Shaping an antibody against a CSD domain-containing protein

A tryptophan in a loop, contacted by both antibody chains, marks this site on a CSD domain-containing protein from unclassified Candidatus Omnitrophota.

Target: MQVGTISKIFHDGEYGKITTRNGQEAHFHKGCLWNTEFEELKEGQGVEFEIQPSYKGHLAFQIRLYIEEIGI

Starting antibody Fv: VH: QVQLQESGPGLVKPSETLSLTCSVSGASINDHHWIWIRQPAGKGLEWIGRFYGEEIMQYNPSLRSRVTMSVDTSKNQFSLKLTSVTAADTAVYYCARVVYDKAVKGAYLYWGQGTLVTVSS VL: DIQMTQSPATLSASVGDRVSITCRASQSVRSYLAWYQQKPGKAPKLLIYKASTLASGVPSRFSGSGSGSEFTLTISSLQPDDFAIYYCQQLYDPSLTFGQGTKVEIK

Backbone model:
Amino acid sequence: MQVGTISKIFHDGEYGKITTRNGQEAHFHKGCLWNTEFEELKEGQGVEFEIQPSYKGHLAFQIRLYIEEIGI
Amino acid sequence: QVQLQESGPGLVKPSETLSLTCSVSGASINDHHWIWIRQPAGKGLEWIGRFYGEEIMQYNPSLRSRVTMSVDTSKNQFSLKLTSVTAADTAVYYCARVVYDKAVKGAYLYWGQGTLVTVSS
Amino acid sequence: DIQMTQSPATLSASVGDRVSITCRASQSVRSYLAWYQQKPGKAPKLLIYKASTLASGVPSRFSGSGSGSEFTLTISSLQPDDFAIYYCQQLYDPSLTFGQGTKVEIK
């Protein structure tokens, strides 16, 4: 389980990119989303996800919107 | 209107492979997450595996060594194989679709009718 | 995996009673929680999703509440059709786990 930020959304192709906290880049398509739809995504949103290798580099999957909760 | 229909043998011998198919109408299987679930008689529900397309597949770790799922997009069907079965694998097997309601931002399962598989000599 | 624990395991009640079933998650599932009703020989039927949203066609005597790790299904006035087994399910994590079930039976 990793946390990162949606860095790019390609609306025409229904895919995008995530930058992880350690500076890695991963890509995703709409099937990689969980409990959210592609149309709901915005660049700069925090996300939780898993990474697996793919021939295009790193695939992010099981992507959920991460809302940083201010701990009290 | 989406319909899910499980099919397969009602009886499987111990040590053999259980094979089931879920036939889908009213939706493309490439557009959704799908799941296999089972329920032994008088017992609870256990997820077996979930997939989206052919690239994203997740299996219940307790079954991972014996379970394979596959997809036939030309027939709009997906399948389950469970190897080396014992009496403990006797259950009703369900296929289901994961539904996401974006207005509520909530999810649930839409269930098939289920098919009983008995493992017996 | 997120463990889901229901209580009670069995609930004996009469027609007209108010009954409540509790579901606890081993970690927060936020509000990604569904409730199902299952009768003998039938597939589970959706009652509630997103913790509190009533599914289409489900009677208003059913309600759900809770968030995070503790959830409640309430039937305000039990009807004969409501004697069944009830399951909660978390959908926050893709390892979709279920509670062990609560049987509601005639007192």

All structures and effects on binding here are computed, not measured. Numbering is sequential along each chain. Binder residues are marked VH or VL, and unmarked residues belong to the target. Each trial alters the template, the best design so far, and only improvements carry forward.

Would Y to L at VH position 100, with L to M at VL position 96, disrupt binding? The CDR-H3 tyrosine lies against N35, T36 and E37 and hydrogen-bonds to the N35 backbone, while the CDR-L3 leucine touches W34. Yes, predicted binding suffers. Both new residues keep the packing, but that hydrogen bond and the VH K102 salt bridge to E37 disappear, suggesting a polar cost.

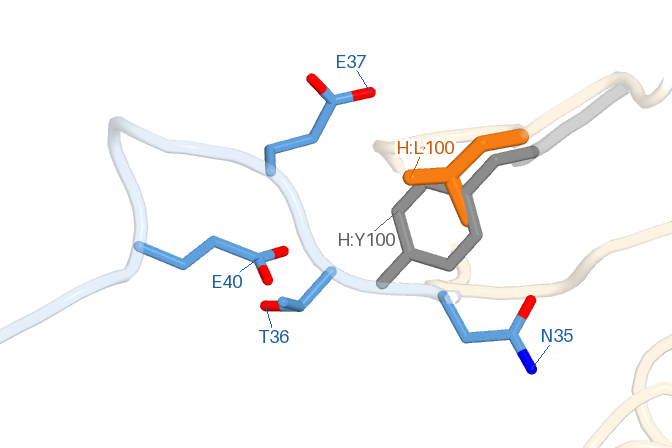
Y to L at VH position 100 (old side chain gray, new orange) appears with target N35, T36, E37 and E40 (blue). Only one of the repeated predictions is pictured each time, with dashes for its possible hydrogen bonds; the text goes by what most predictions agree on, which may be fewer bonds.

Do G to Y at VH position 53 and Q to N at VH position 58 make a weaker binder? In CDR-H2, the glycine has no lasting contact and the glutamine grazes Q62. Yes, predicted binding is weaker. The asparagine hydrogen-bonds to Q62, the tyrosine finds no partner, and the E37 salt bridge goes. Losing the flexible glycine may strain the loop.

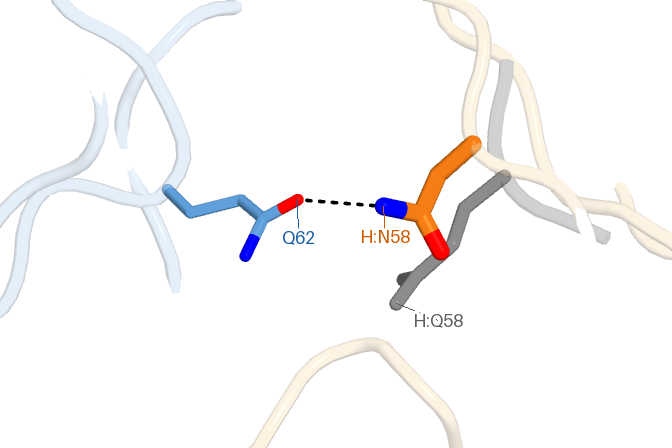
Q to N at VH position 58 appears with Q62.

With Y to S at VL position 92 and L to F at VL position 96, would the complex be more or less stable? The tyrosine rests on R64 and hydrogen-bonds to E48 and, through its backbone, to W34 and R64. The leucine touches W34. Less stable, in the model. Both new residues contact only W34, and VL D93 loses its salt bridge to R64, so a loosened hold around R64 may be responsible.

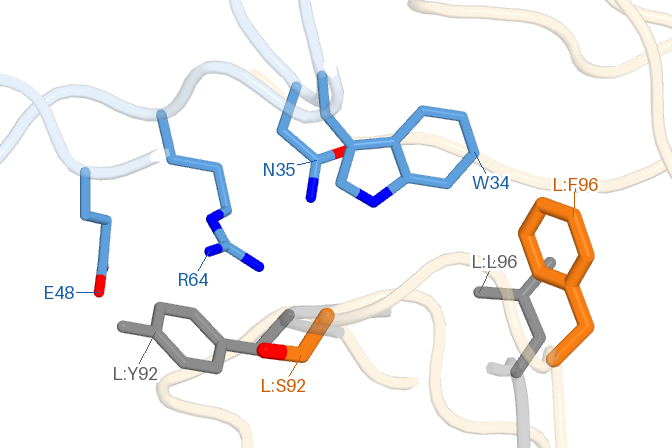
Y to S at VL position 92 and L to F at 96 appear with W34, E48 and R64.

What's the verdict on L to N at VL position 91 and S to Q at VL position 95? The leucine's backbone hydrogen-bonds to W34 and N35, and the serine has no regular partner. Favourable: predicted binding improves, and both join the template. The backbone bonds persist and the glutamine stays unengaged. VH Q58 gains a hydrogen bond to Q62 as VH Y100 loses one to N35, leaving no clear explanation.

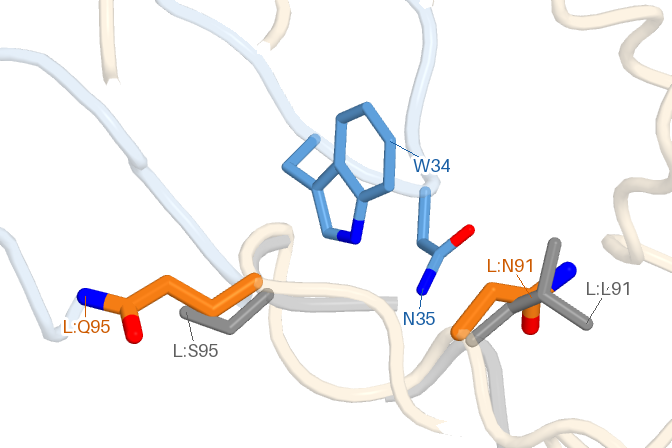
L to N at VL position 91 and S to Q at 95 appear with W34 and N35.

Would Y to N at VH position 100 and P to L at VL position 94 disrupt binding? The tyrosine covers N35 to E37 and now hydrogen-bonds to E40, while the proline sits against W34 and Q62. Yes, predicted binding falls sharply. The asparagine only hydrogen-bonds to E37, and the leucine touches F61 and Q62. Lost packing from W34 to E37 is the likely cost.

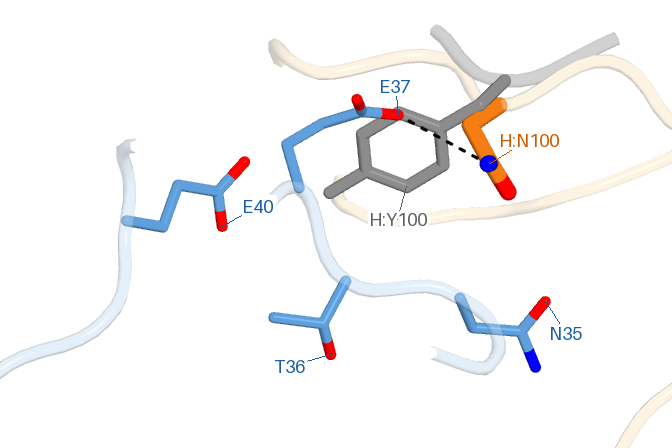
Y to N at VH position 100 appears with N35, T36, E37 and E40.

Does Y to L at VH position 100 alone, replacing that same tyrosine, weaken the binder? Yes, modelled binding is weaker. Leucine still covers N35 to E37 but cannot hydrogen-bond to E40, suggesting that the hydroxyl or the ring matters.

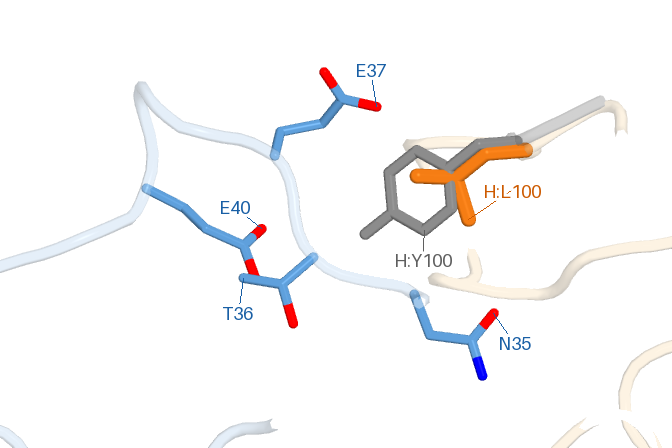
Y to L at VH position 100 appears with N35, T36, E37 and E40.

If R to Y at VH position 50 replaced the CDR-H2 arginine lying against W34, would the complex be more or less stable? More stable, by prediction, and the template takes it. Tyrosine touches W34 and Q62 and takes over from VH Q58 in hydrogen-bonding to Q62. A neutral ring with a polar tip probably suits these aromatic and amide neighbours.

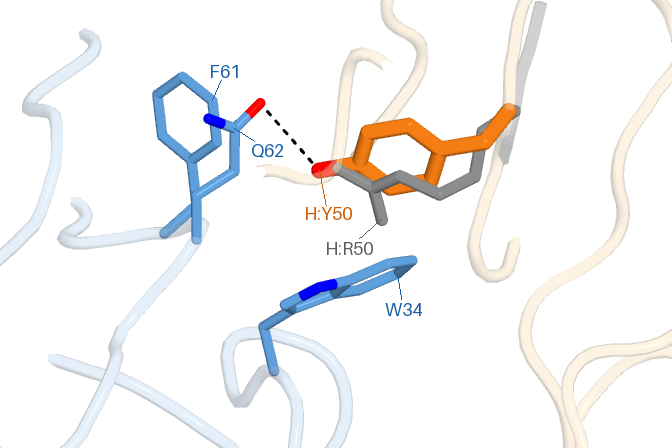
R to Y at VH position 50 appears with W34, F61 and Q62.

What's the verdict on K to G at VH position 105, where the CDR-H3 lysine merely brushes E40? Neutral: predicted binding is about unchanged, so the template stands. Glycine makes no lasting contact, and the lysine apparently contributes little.

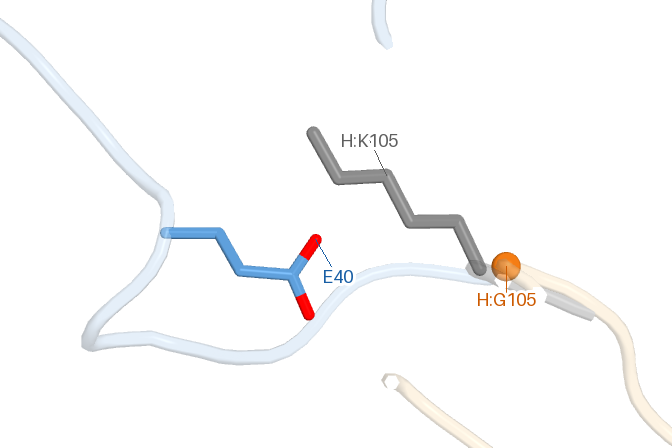
K to G at VH position 105 appears with E40.

Would Y to K at VH position 100 and D to N at VL position 93 disrupt binding? The tyrosine covers N35 to E37 and E40, and the aspartate forms a salt bridge with R64. Yes, computed binding declines. Lysine pairs with E37 but gives up the packing, while the neutral asparagine just rests on R64. The new charge pairing seemingly cannot repay those losses.

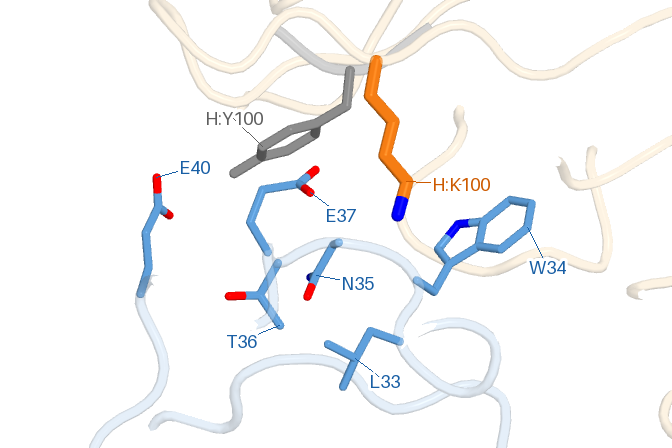
Y to K at VH position 100 appears with L33 through E37 and E40.

Do I to A at VH position 56 and Y to R at VL position 32 weaken the binder? The CDR-H2 isoleucine contacts C32 and F61, and the CDR-L1 tyrosine contacts N35. Yes, predicted binding is far weaker. Arginine finds a salt bridge with E68, but alanine falls short of the target. Lost packing at either position could explain it.

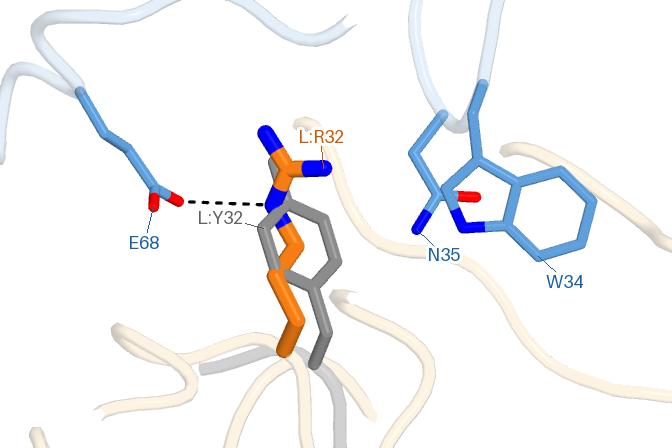
Y to R at VL position 32 appears with W34, N35 and E68.

With K to D at VH position 105 and P to F at VL position 94, would the complex be more or less stable? The lysine grazes E40, and the proline meets W34 and Q62. Less stable, as modelled. Aspartate skims N35, while phenylalanine engages F61 and Q62. Leaving W34 may hurt, as may adding negative charge near an acidic patch.

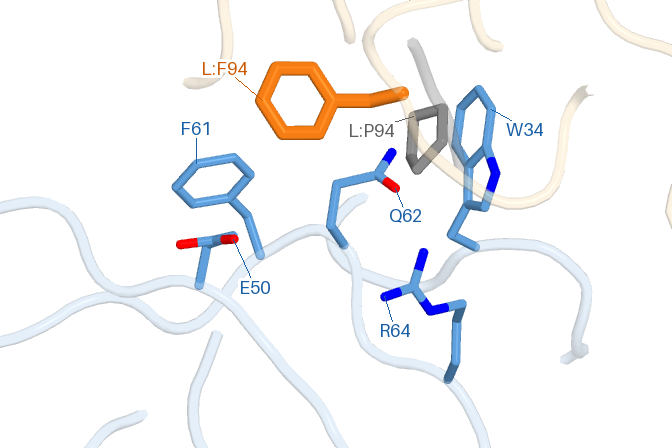
P to F at VL position 94 appears with W34, F61 and Q62.

What's the verdict on Y to S at VH position 52 and Y to N at VH position 100? The first tyrosine lies on H29 and G31, the second on N35 to E37 and E40. Unfavourable, with far weaker predicted binding. Both small residues scarcely reach the target, and VH E55 loses hydrogen bonds to H29 and Q52. Two patches probably loosen at once.

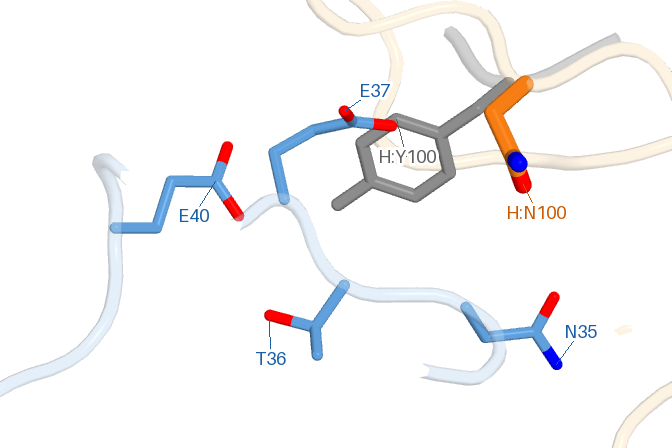
Y to N at VH position 100 appears with N35, T36, E37 and E40.

Would Y to L at VH position 52, removing the ring from H29 and G31, disrupt binding? Yes, severely, in the prediction. Leucine keeps only G31, and VH I56 slips off C32. Hydrophobicity alone seems a poor substitute for a broad ring.

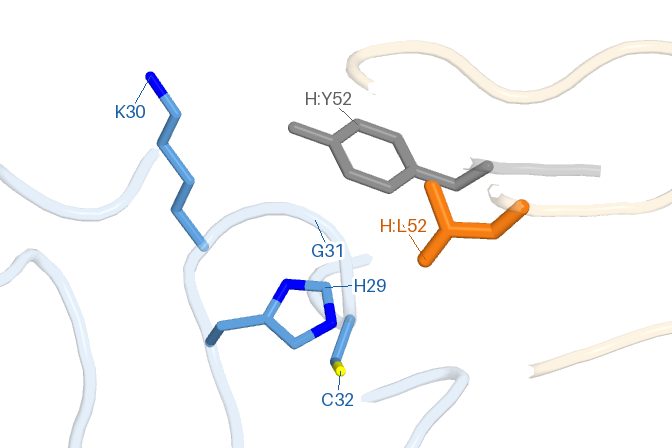
Y to L at VH position 52 appears with H29 through C32.

Do A to N at VH position 107 and Y to K at VL position 92 make a weaker binder? The CDR-H3 alanine grazes N35, and the tyrosine holds E48 and R64. No, a stronger one by prediction, and both enter the template. Asparagine nestles against N35, hydrogen-bonding through backbone and side chain, while lysine makes only glancing contacts. The N35 bonds plausibly help, though neither replacement is tested alone.

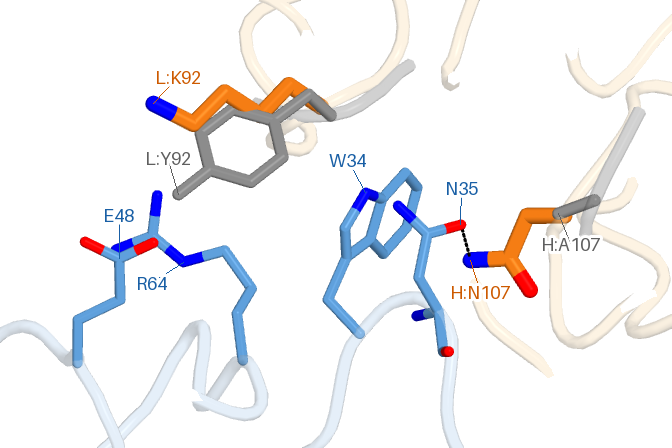
A to N at VH position 107 and Y to K at VL position 92 appear with W34, N35, E48 and R64.

With Y to F at VH position 50 and N to S at VL position 91, would the complex be more or less stable? The tyrosine hydrogen-bonds to Q62, and the asparagine's backbone to W34 and N35. Far less stable, as computed. Phenylalanine lacks the hydroxyl for Q62. Serine keeps the backbone bonds, but VH N107 loses part of its hold on N35. Either loss could matter.

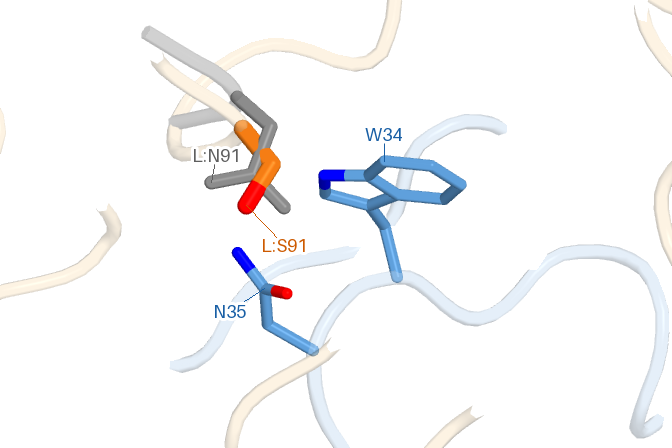
N to S at VL position 91 appears with W34 and N35.

What's the verdict on H to N at VH position 33 and K to F at VL position 92? The CDR-H1 histidine hydrogen-bonds to the G31 backbone and touches W34, while the lysine skims W34, N35, E48 and R64. Neutral: predicted binding holds about level, and the template stays. Asparagine hardly reaches G31 and L33, while phenylalanine settles on R64, so a loss and a gain may cancel.

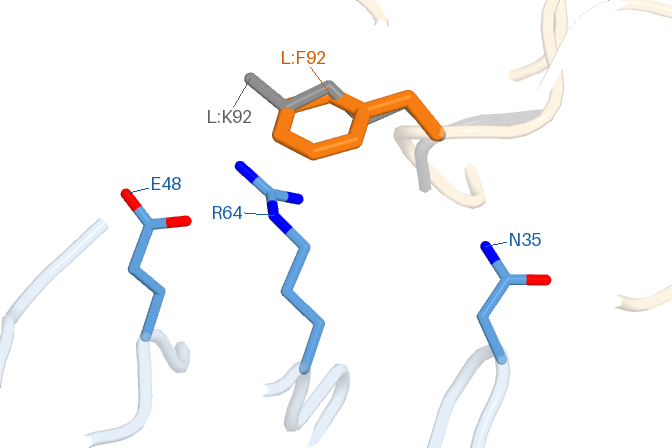
K to F at VL position 92 appears with N35, E48 and R64.

Would Y to F at VH position 52 and Y to T at VL position 32 disrupt binding? The first tyrosine contacts H29 and G31, the second N35. Yes, predicted binding drops. Phenylalanine trades H29 for K30, threonine only brushes N35, and the VL D93 salt bridge to R64 goes. Each may contribute.

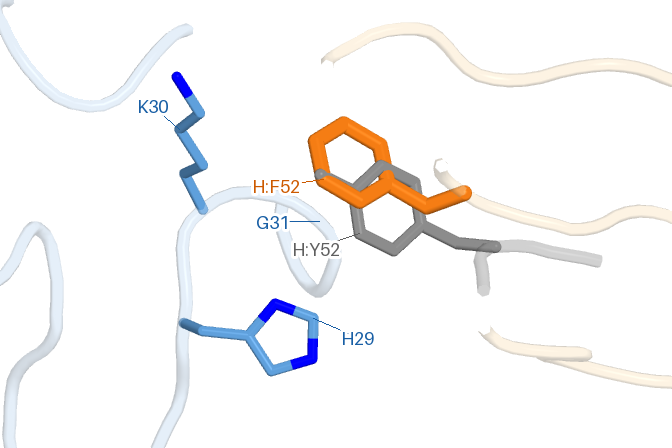
Y to F at VH position 52 appears with H29, K30 and G31.

The best design carries VH Y50 and VH N107 with VL N91, VL K92 and VL Q95. It is predicted to bind far better than the start, with a confidently modelled interface.

Final design: VH: QVQLQESGPGLVKPSETLSLTCSVSGASINDHHWIWIRQPAGKGLEWIGYFYGEEIMQYNPSLRSRVTMSVDTSKNQFSLKLTSVTAADTAVYYCARVVYDKAVKGNYLYWGQGTLVTVSS VL: DIQMTQSPATLSASVGDRVSITCRASQSVRSYLAWYQQKPGKAPKLLIYKASTLASGVPSRFSGSGSGSEFTLTISSLQPDDFAIYYCQQNKDPQLTFGQGTKVEIK

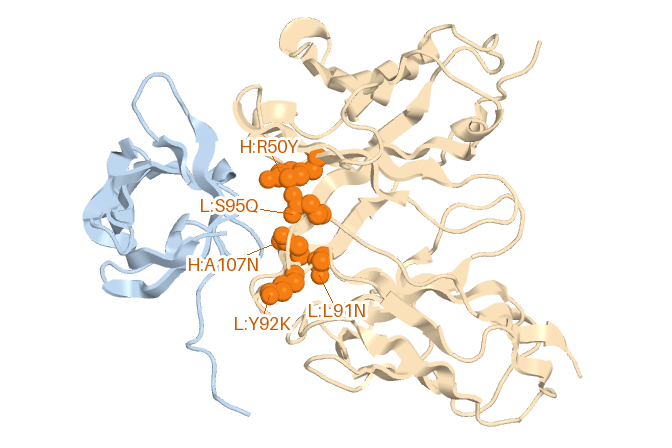
The final complex shows the target in pale blue, the binder in pale orange and the changed side chains as orange spheres.

The predictions favour a binder that surrounds W34 and N35, with VH H33, VH V98 and VL P94 against the tryptophan, VH N107 and VL Y32 against the asparagine, and the VL N91 backbone bonded to both. The clearest evidence, from single replacements, supports three tyrosines: VH Y50 at Q62, VH Y52 over H29 and G31, and VH Y100 across N35 to E37 and E40. Paired trials also suggest keeping a sizeable hydrophobic residue at VH position 56 and an acid at VL position 93.

VH position 105 tolerates glycine, and VL position 92 accommodates several large side chains when changed alongside other positions. The predictions argue against shrinking the three tyrosines, enlarging VL P94, or giving up broad packing for a lone salt bridge.